Researcher: The target is a hemerythrin-like domain-containing protein from Candidatus Moranbacteria: MNREIIIELKDEHRRIITLLNEVDMNGSQEKVKELILALQGIVVQHLHKEDTLIYPELLHSKNESIIMLGNGFLHSMTEYSVIFVDVTRRILESTNQFDSLLKEDYKKIKDKIKDRIFIEEKALFPVYEGLGEKQL

The starting nanobody, numbered sequentially along its chain, is: EVQLVESGGGVVQPGGSLRLSCVASRIILIYNLMAWYRQTPGNQRDWLATIFGNDHKFYADSVKGRFTVSRDNAKNTVYLQMNSLRPEDTALYYCRDWLNDYWGQGTLVTVSS

Modelled complex:
């Protein structure tokens, strides 16, 4: 069960990265908005799975350091989410060509999301999977 | 706010050893994900190792078996023990707090052939 959720979350990470890379802020606004809507959808579902399936197990651990890890990841995820919502909203609300500030803000959040995905796969997910091993 | 200060870099011969230190302020290391990276000119920073708590250590394949990450909670310091050093290990070495996204300024390691 726990390992199946990690596989599913990793698959979603690959889809998120693919969508992030397909966005060309110098290209068609209509295509960019289409990709941004798809990205918003998968990110919302992904975060909901983490909130309901991953973090509760960390936060209810008997190991204080694992509880603190869970809180740290949750806090930093909230910060990324605020930036993601702001940038994607500005893209969808644009009526003219995307300006250089918005293009730079998109590049920054893309890089931050990719970096966050790497950190989750190298640390968060292995720690979560280790909880399941002790219980089995 | 959070401050990370690396030290211990220097010049070493191939096959030698070096221990890097990262002194952290305003964080409690046992509860944080602390990572080591290195960078050569013109390249991205490469992840090397991460430590969480006492029990969780993770390594990139390129350094597994040669490098060891550790920490001293009393000194609020993370270490990178580098053994069997090679000329390709020449780089600027950084520590990073993964969760708060703070970086140190780096310490230079030169492995001279």
């Amino acid at each position: 069960m726990n390992r199946e959720i990690i596989i599913e979350l990793k698959d979603e990470h690959r889809r998120i990265i693919t969508l992030l890379n397909e966005v060309d802020m110098n290209g068609s606004q209509e295509k960019v908005k289409e990709l941004i809507l798809a990205l918003q959808g998968i990110v919302v579902q992904h975060l909901h799975k983490e909130d309901t399936l991953i973090y509760p197990e960390l936060l209810h651990s008997k190991n204080e350091s694992i509880i603190m890890l869970g809180n740290g990841f949750l806090h930093s995820m909230t910060e990324y989410s605020v930036i993601f919502v702001d940038v994607t909203r500005r893209i969808l609300e644009s009526t003219n060509q995307f300006d250089s500030l918005l293009k730079e803000d998109y590049k920054k959040i893309k890089d931050k999301i990719k970096d966050r995905i790497f950190i989750e796969e190298k640390a968060l997910f292995p720690v979560y999977e280790g909880l399941g091993e002790k219980q089995l | 706010e959070v401050q990370l200060v690396e030290s211990g870099g220097g010049v070493v011969q191939p096959g030698g050893s070096l221990r890097l230190s990262c002194v952290a302020s305003r964080i409690i290391l046992i509860y944080n994900l602390m990572a080591w990276y290195r960078q050569t000119p013109g390249n991205q920073r490469d992840w090397l190792a991460t430590i969480f708590g006492n029990d969780h250590k993770f390594y990139a394949d390129s350094v597994k078996g040669r490098f060891t990450v550790s920490r001293d909670n009393a000194k609020n310091t993370v270490y990178l023990q580098m053994n069997s050093l090679r000329p390709e290990d020449t780089a600027l070495y950084y520590c990073r707090d993964w969760l708060n996204d703070y970086w140190g300024q780096g310490t230079l390691v030169t492995v001279s052939s």

Modeller: All structures and binding changes here are computed, and none is confirmed by measurement.

Researcher: What happens to binding with the nanobody substitution H56L?

Modeller: It is predicted to rise. In CDR2, histidine rests against target V127, while leucine only grazes V127 and L69. Binder F52 and F58 gain contacts as Y31 and L33 lose some. A nonpolar side chain may suit this greasy patch better. This mutant becomes the parent, the design to beat.

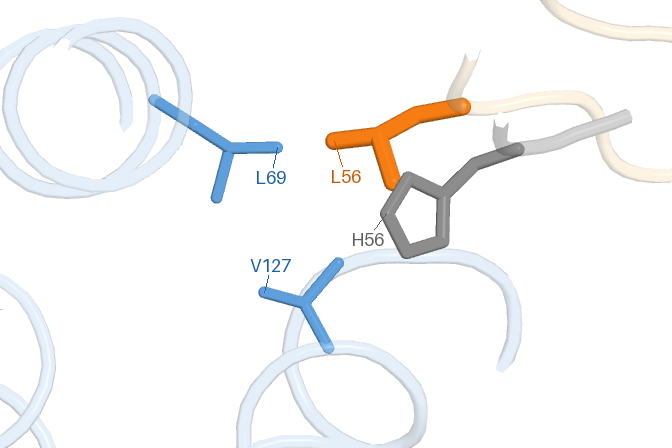
H56L beside target L69 and V127, with the old side chain gray, the new one orange and target residues blue. Throughout, dashed lines are the polar contacts of just the one model drawn; the text goes by what most predictions agree on, which may be fewer bonds.

Researcher: How would you categorise F58N+L99F?

Modeller: As affinity-enhancing in the prediction, so both are kept. In CDR2, position 58 goes from packing against target A123 and V127 to brushing K122, A123 and P126. In CDR3, phenylalanine covers target G72 and F73 as leucine does, and binder W98 gains a hydrogen bond to target D115. The ring may better fill the space over glycine, but neither substitution is tested alone.

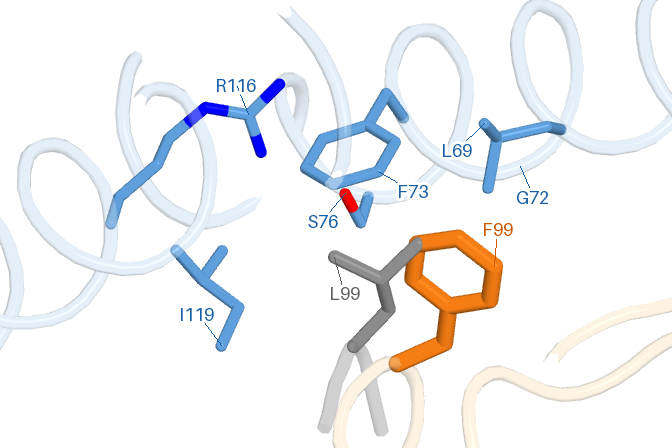
L99F near target L69, G72 and F73.

Researcher: Where does T50H+F52S+R96G stand relative to the parent?

Modeller: Far behind in predicted binding, with no reliable bound structure. In the parent, T50 lightly touches target I119 and A123, F52 lies against target M68 and L69, and CDR3's R96 forms a salt bridge with target D115. Losing both ring and charge could explain it.

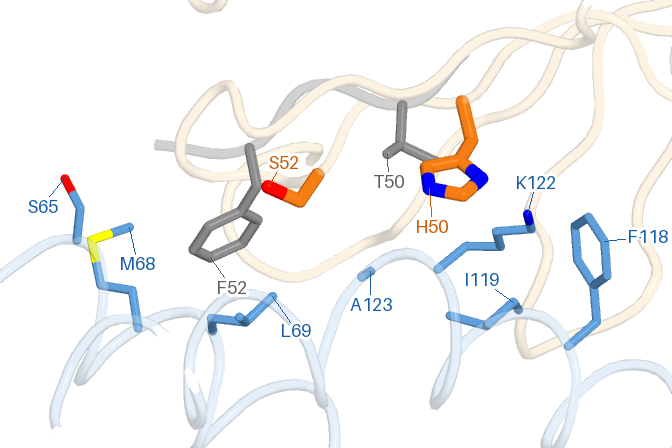
T50H and F52S near target M68, L69, I119 and A123.

Researcher: Is F52P+N58T+R96H likely to hurt?

Modeller: Yes, badly, and the predicted complex is too uncertain to read. The same ring and arginine go, along with N58's light contacts. Proline may distort CDR2, and histidine is short and mostly uncharged, though the blame can't be apportioned.

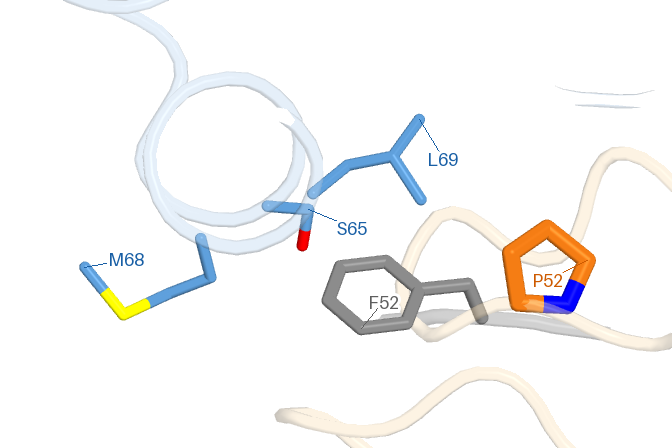
F52P beside target S65, M68 and L69.

Researcher: What does Y31N+N54P do to binding?

Modeller: It likely goes up, and both carry forward. In CDR1, asparagine keeps tyrosine's contact with target M68. In CDR2, proline trades a backbone hydrogen bond to target S65 for a faint touch, and binder W98 loses its hydrogen bond. The contacts don't explain the gain, though proline might stiffen the loop.

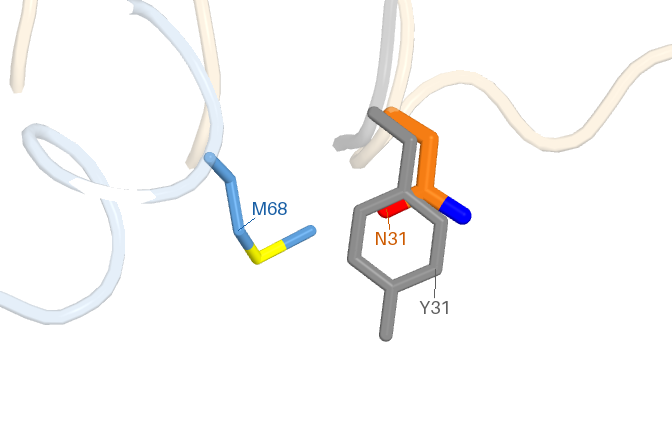
Y31N next to target M68.

Researcher: Which category fits T50I+N58A+R96D?

Modeller: Affinity-reducing, as modelled. Isoleucine adds target K122 to threonine's contact with A123, and alanine keeps asparagine's contact with K122. But aspartate loses the salt bridge to target D115 and may repel it. Binder Y37 and Q44 find new contacts while L56 loses its packing, suggesting a shifted fit.

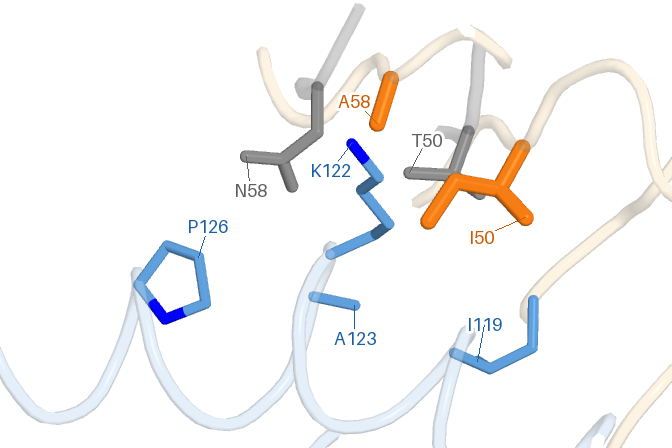
T50I and N58A near target K122 and A123.

Researcher: How does T50S+F99H compare with the parent?

Modeller: It is predicted to trail far behind, with no trustworthy docked arrangement. T50 ordinarily meets target A123, and F99 covers target G72 and F73. Both replacements are more polar, which probably suits these nonpolar spots poorly.

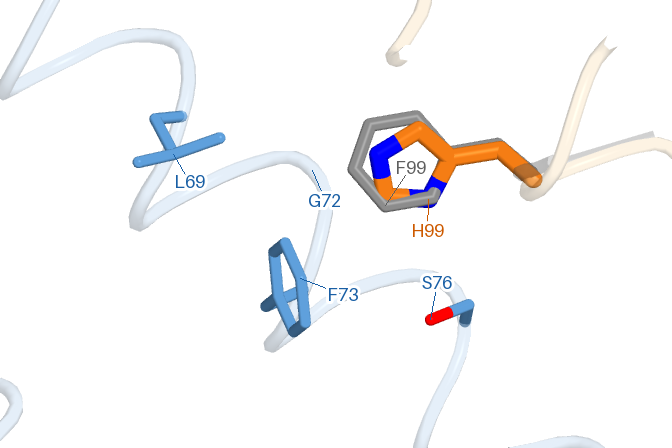
F99H near target G72 and F73.

Researcher: Would L33I+R96H harm the interaction?

Modeller: Yes, a large loss is predicted. In CDR1, isoleucine adds target L69 and I119 to leucine's contact with F73, and binder N58 gains a hydrogen bond to the backbone of target K122. Histidine, however, has no lasting contact to replace the salt bridge. Either substitution could be responsible.

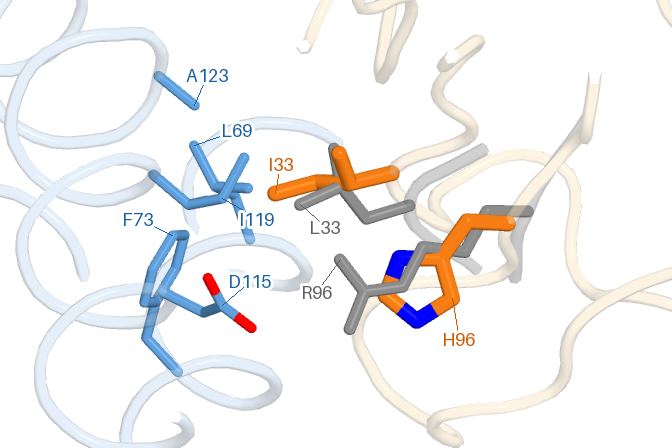
L33I and R96H near target L69, F73, D115 and I119.

Researcher: What happens with F52S+N58D+R96K?

Modeller: Predicted binding falls steeply. Serine keeps target L69 but loses M68, and binder L56 loses its packing. Aspartate turns the contact with target K122 into a salt bridge, yet lysine scarcely reaches target D115. Charge alone may not replace arginine's longer, forked side chain, though the missing ring at 52 could matter as much.

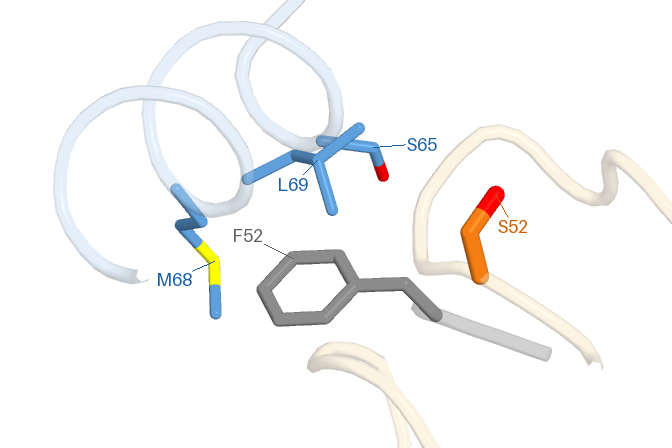
F52S beside target S65, M68 and L69.

Researcher: How would you class N31Y+W98F?

Modeller: As strongly affinity-reducing in the model. Position 31 touches target M68 either way. In CDR3, phenylalanine keeps target R116 and I119 but loses D115, and it lacks tryptophan's size and hydrogen-bonding NH. I suspect that matters, but the restored tyrosine may contribute too.

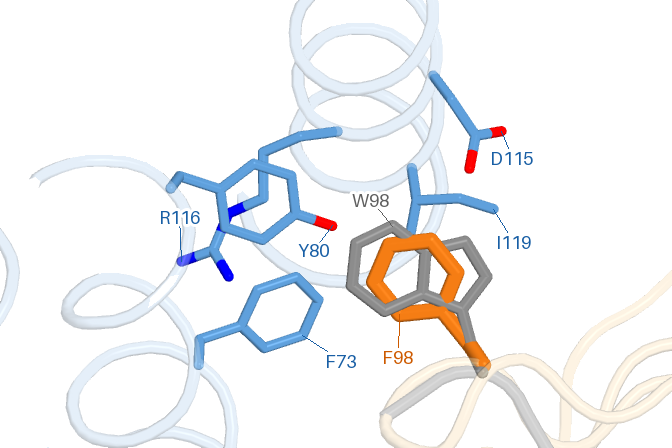
W98F near target D115, R116 and I119.

Researcher: Where does P54V+L56F rank?

Modeller: Behind the parent in predicted binding. Valine gives up proline's faint contact with target S65. Phenylalanine keeps target S65 and I66 but swaps L69 for V127. Binder N58 and W98 gain hydrogen bonds, yet a poorer fit at 56 or a looser loop may outweigh them.

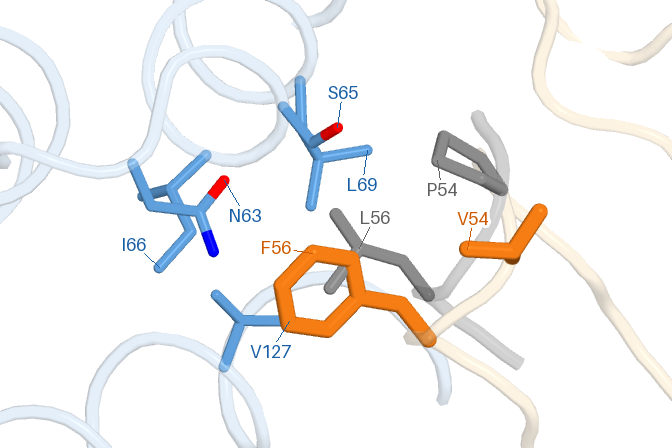
P54V and L56F near target S65, I66, L69 and V127.

Researcher: Is K57I likely to hurt?

Modeller: No, binding probably stays about the same. Neither side chain at this CDR2 position makes steady contact with the target, which may be why it matters little. The parent keeps K57.

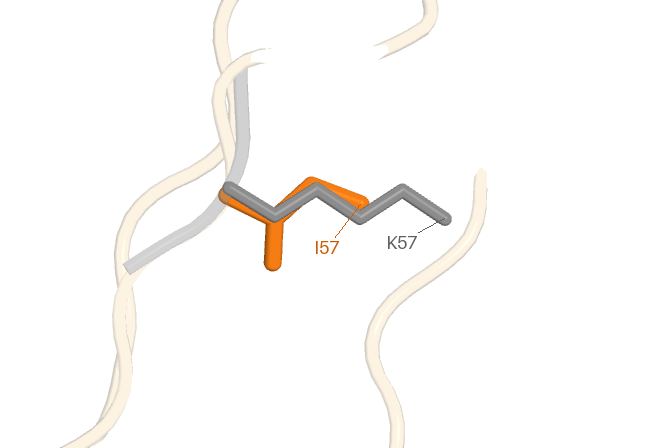
K57I, with no target residue close enough to draw.

Researcher: What does L33I do on its own?

Modeller: It sharply lowers predicted binding, even with R96 intact. Isoleucine keeps target F73 and adds L69, and binder N58 and W98 gain hydrogen bonds. However, binder L56 leaves target I66 and L69 for V127. Branching nearer the backbone may disturb how the loops sit, so added contacts need not mean a better fit.

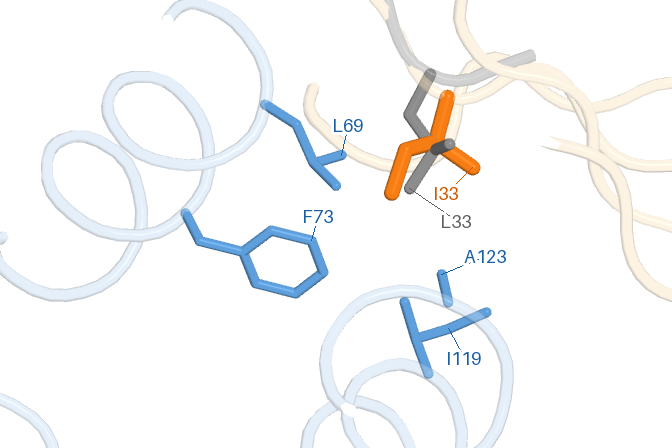
L33I near target L69 and F73.

Researcher: How would you categorise I30S+N32S+N100R?

Modeller: As affinity-enhancing by prediction, making it the new parent. In CDR1, position 30 only skims target M68 before and after. Neither 32 nor CDR3's 100 holds a steady contact with either side chain. Binder W98 regains its hydrogen bond to target D115, but so it does in some weaker mutants, and the cause remains unclear.

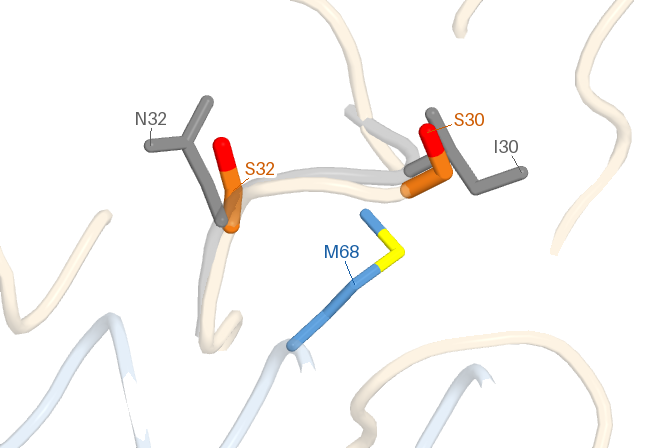
I30S and N32S near target M68.

Researcher: Where does L56F+N58F+F99L stand?

Modeller: Far behind, as computed. Position 56 keeps target I66 but exchanges S65 and L69 for V127, and 58 moves from target K122 to A123 and P126. Leucine at 99 still covers target G72 and F73, but binder W98 loses D115 and T50 loses A123. Two added rings in CDR2 may push the nanobody out of position.

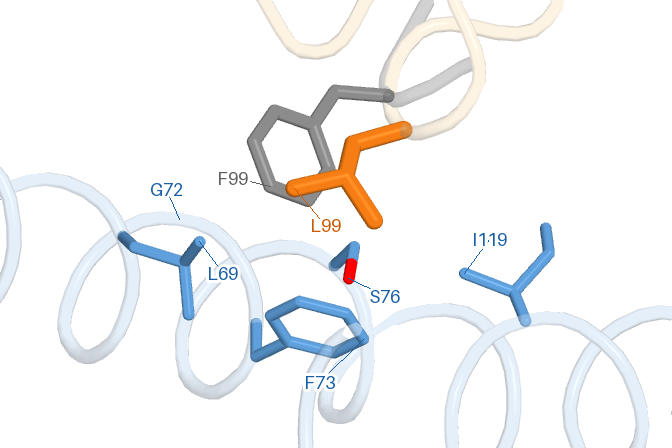
F99L near target L69, G72 and F73.

Researcher: Would N58G+R96N+F99P weaken the interaction?

Modeller: Yes, severely in the prediction, which yields no dependable complex. The side chains meeting target K122, D115 and the G72 and F73 patch are all replaced. Glycine offers no packing, asparagine no charge, and proline may bend CDR3.

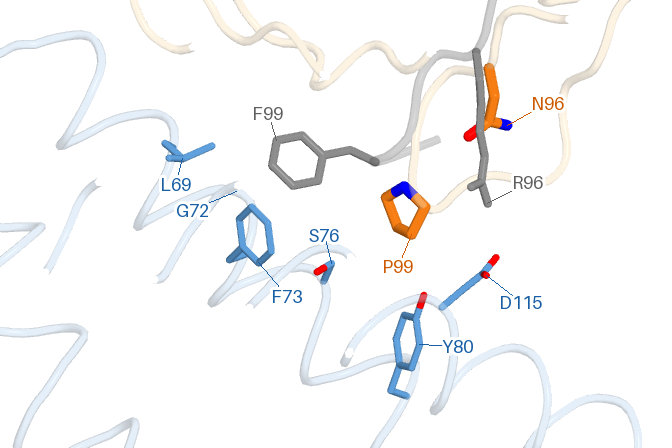
R96N and F99P near target G72, F73 and D115.

Researcher: Which design is best overall?

Modeller: The one carrying I30S+Y31N+N32S+N54P+H56L+F58N+L99F+N100R. It is predicted to bind far better than the start, with a confidently modelled interface. Its sequence is: EVQLVESGGGVVQPGGSLRLSCVASRIILSNSLMAWYRQTPGNQRDWLATIFGPDLKNYADSVKGRFTVSRDNAKNTVYLQMNSLRPEDTALYYCRDWFRDYWGQGTLVTVSS

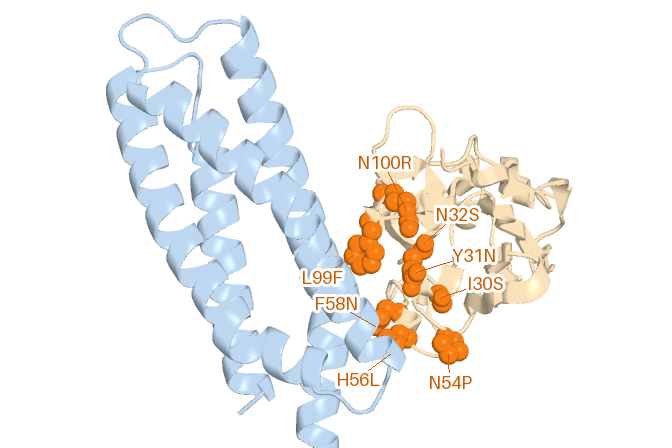
The final complex, with the target pale blue, the binder pale orange and side chains differing from the start as orange spheres.

Researcher: What does this target want from a binder?

Modeller: The predictions favor nonpolar cover for its helices. Binder F52 and L56 share the patch around target S65, I66, M68 and L69. L33 and F99 meet target F73, with F99 also over G72, and framework W47 lies against target F118 and K122. Modestly sized T50 and N58 sit by target A123 and K122.

They also favor two partners for target D115: arginine at 96 for a salt bridge, and tryptophan at 98, which hydrogen-bonds to it while packing against target R116 and I119.

They argue against isoleucine at 33 and, less directly, against replacing R96 or W98, losing the ring at 52, phenylalanine at 56, and histidine or proline at 99. Only H56L, L33I and the neutral K57I are isolated, so the other preferences are inferred from combinations.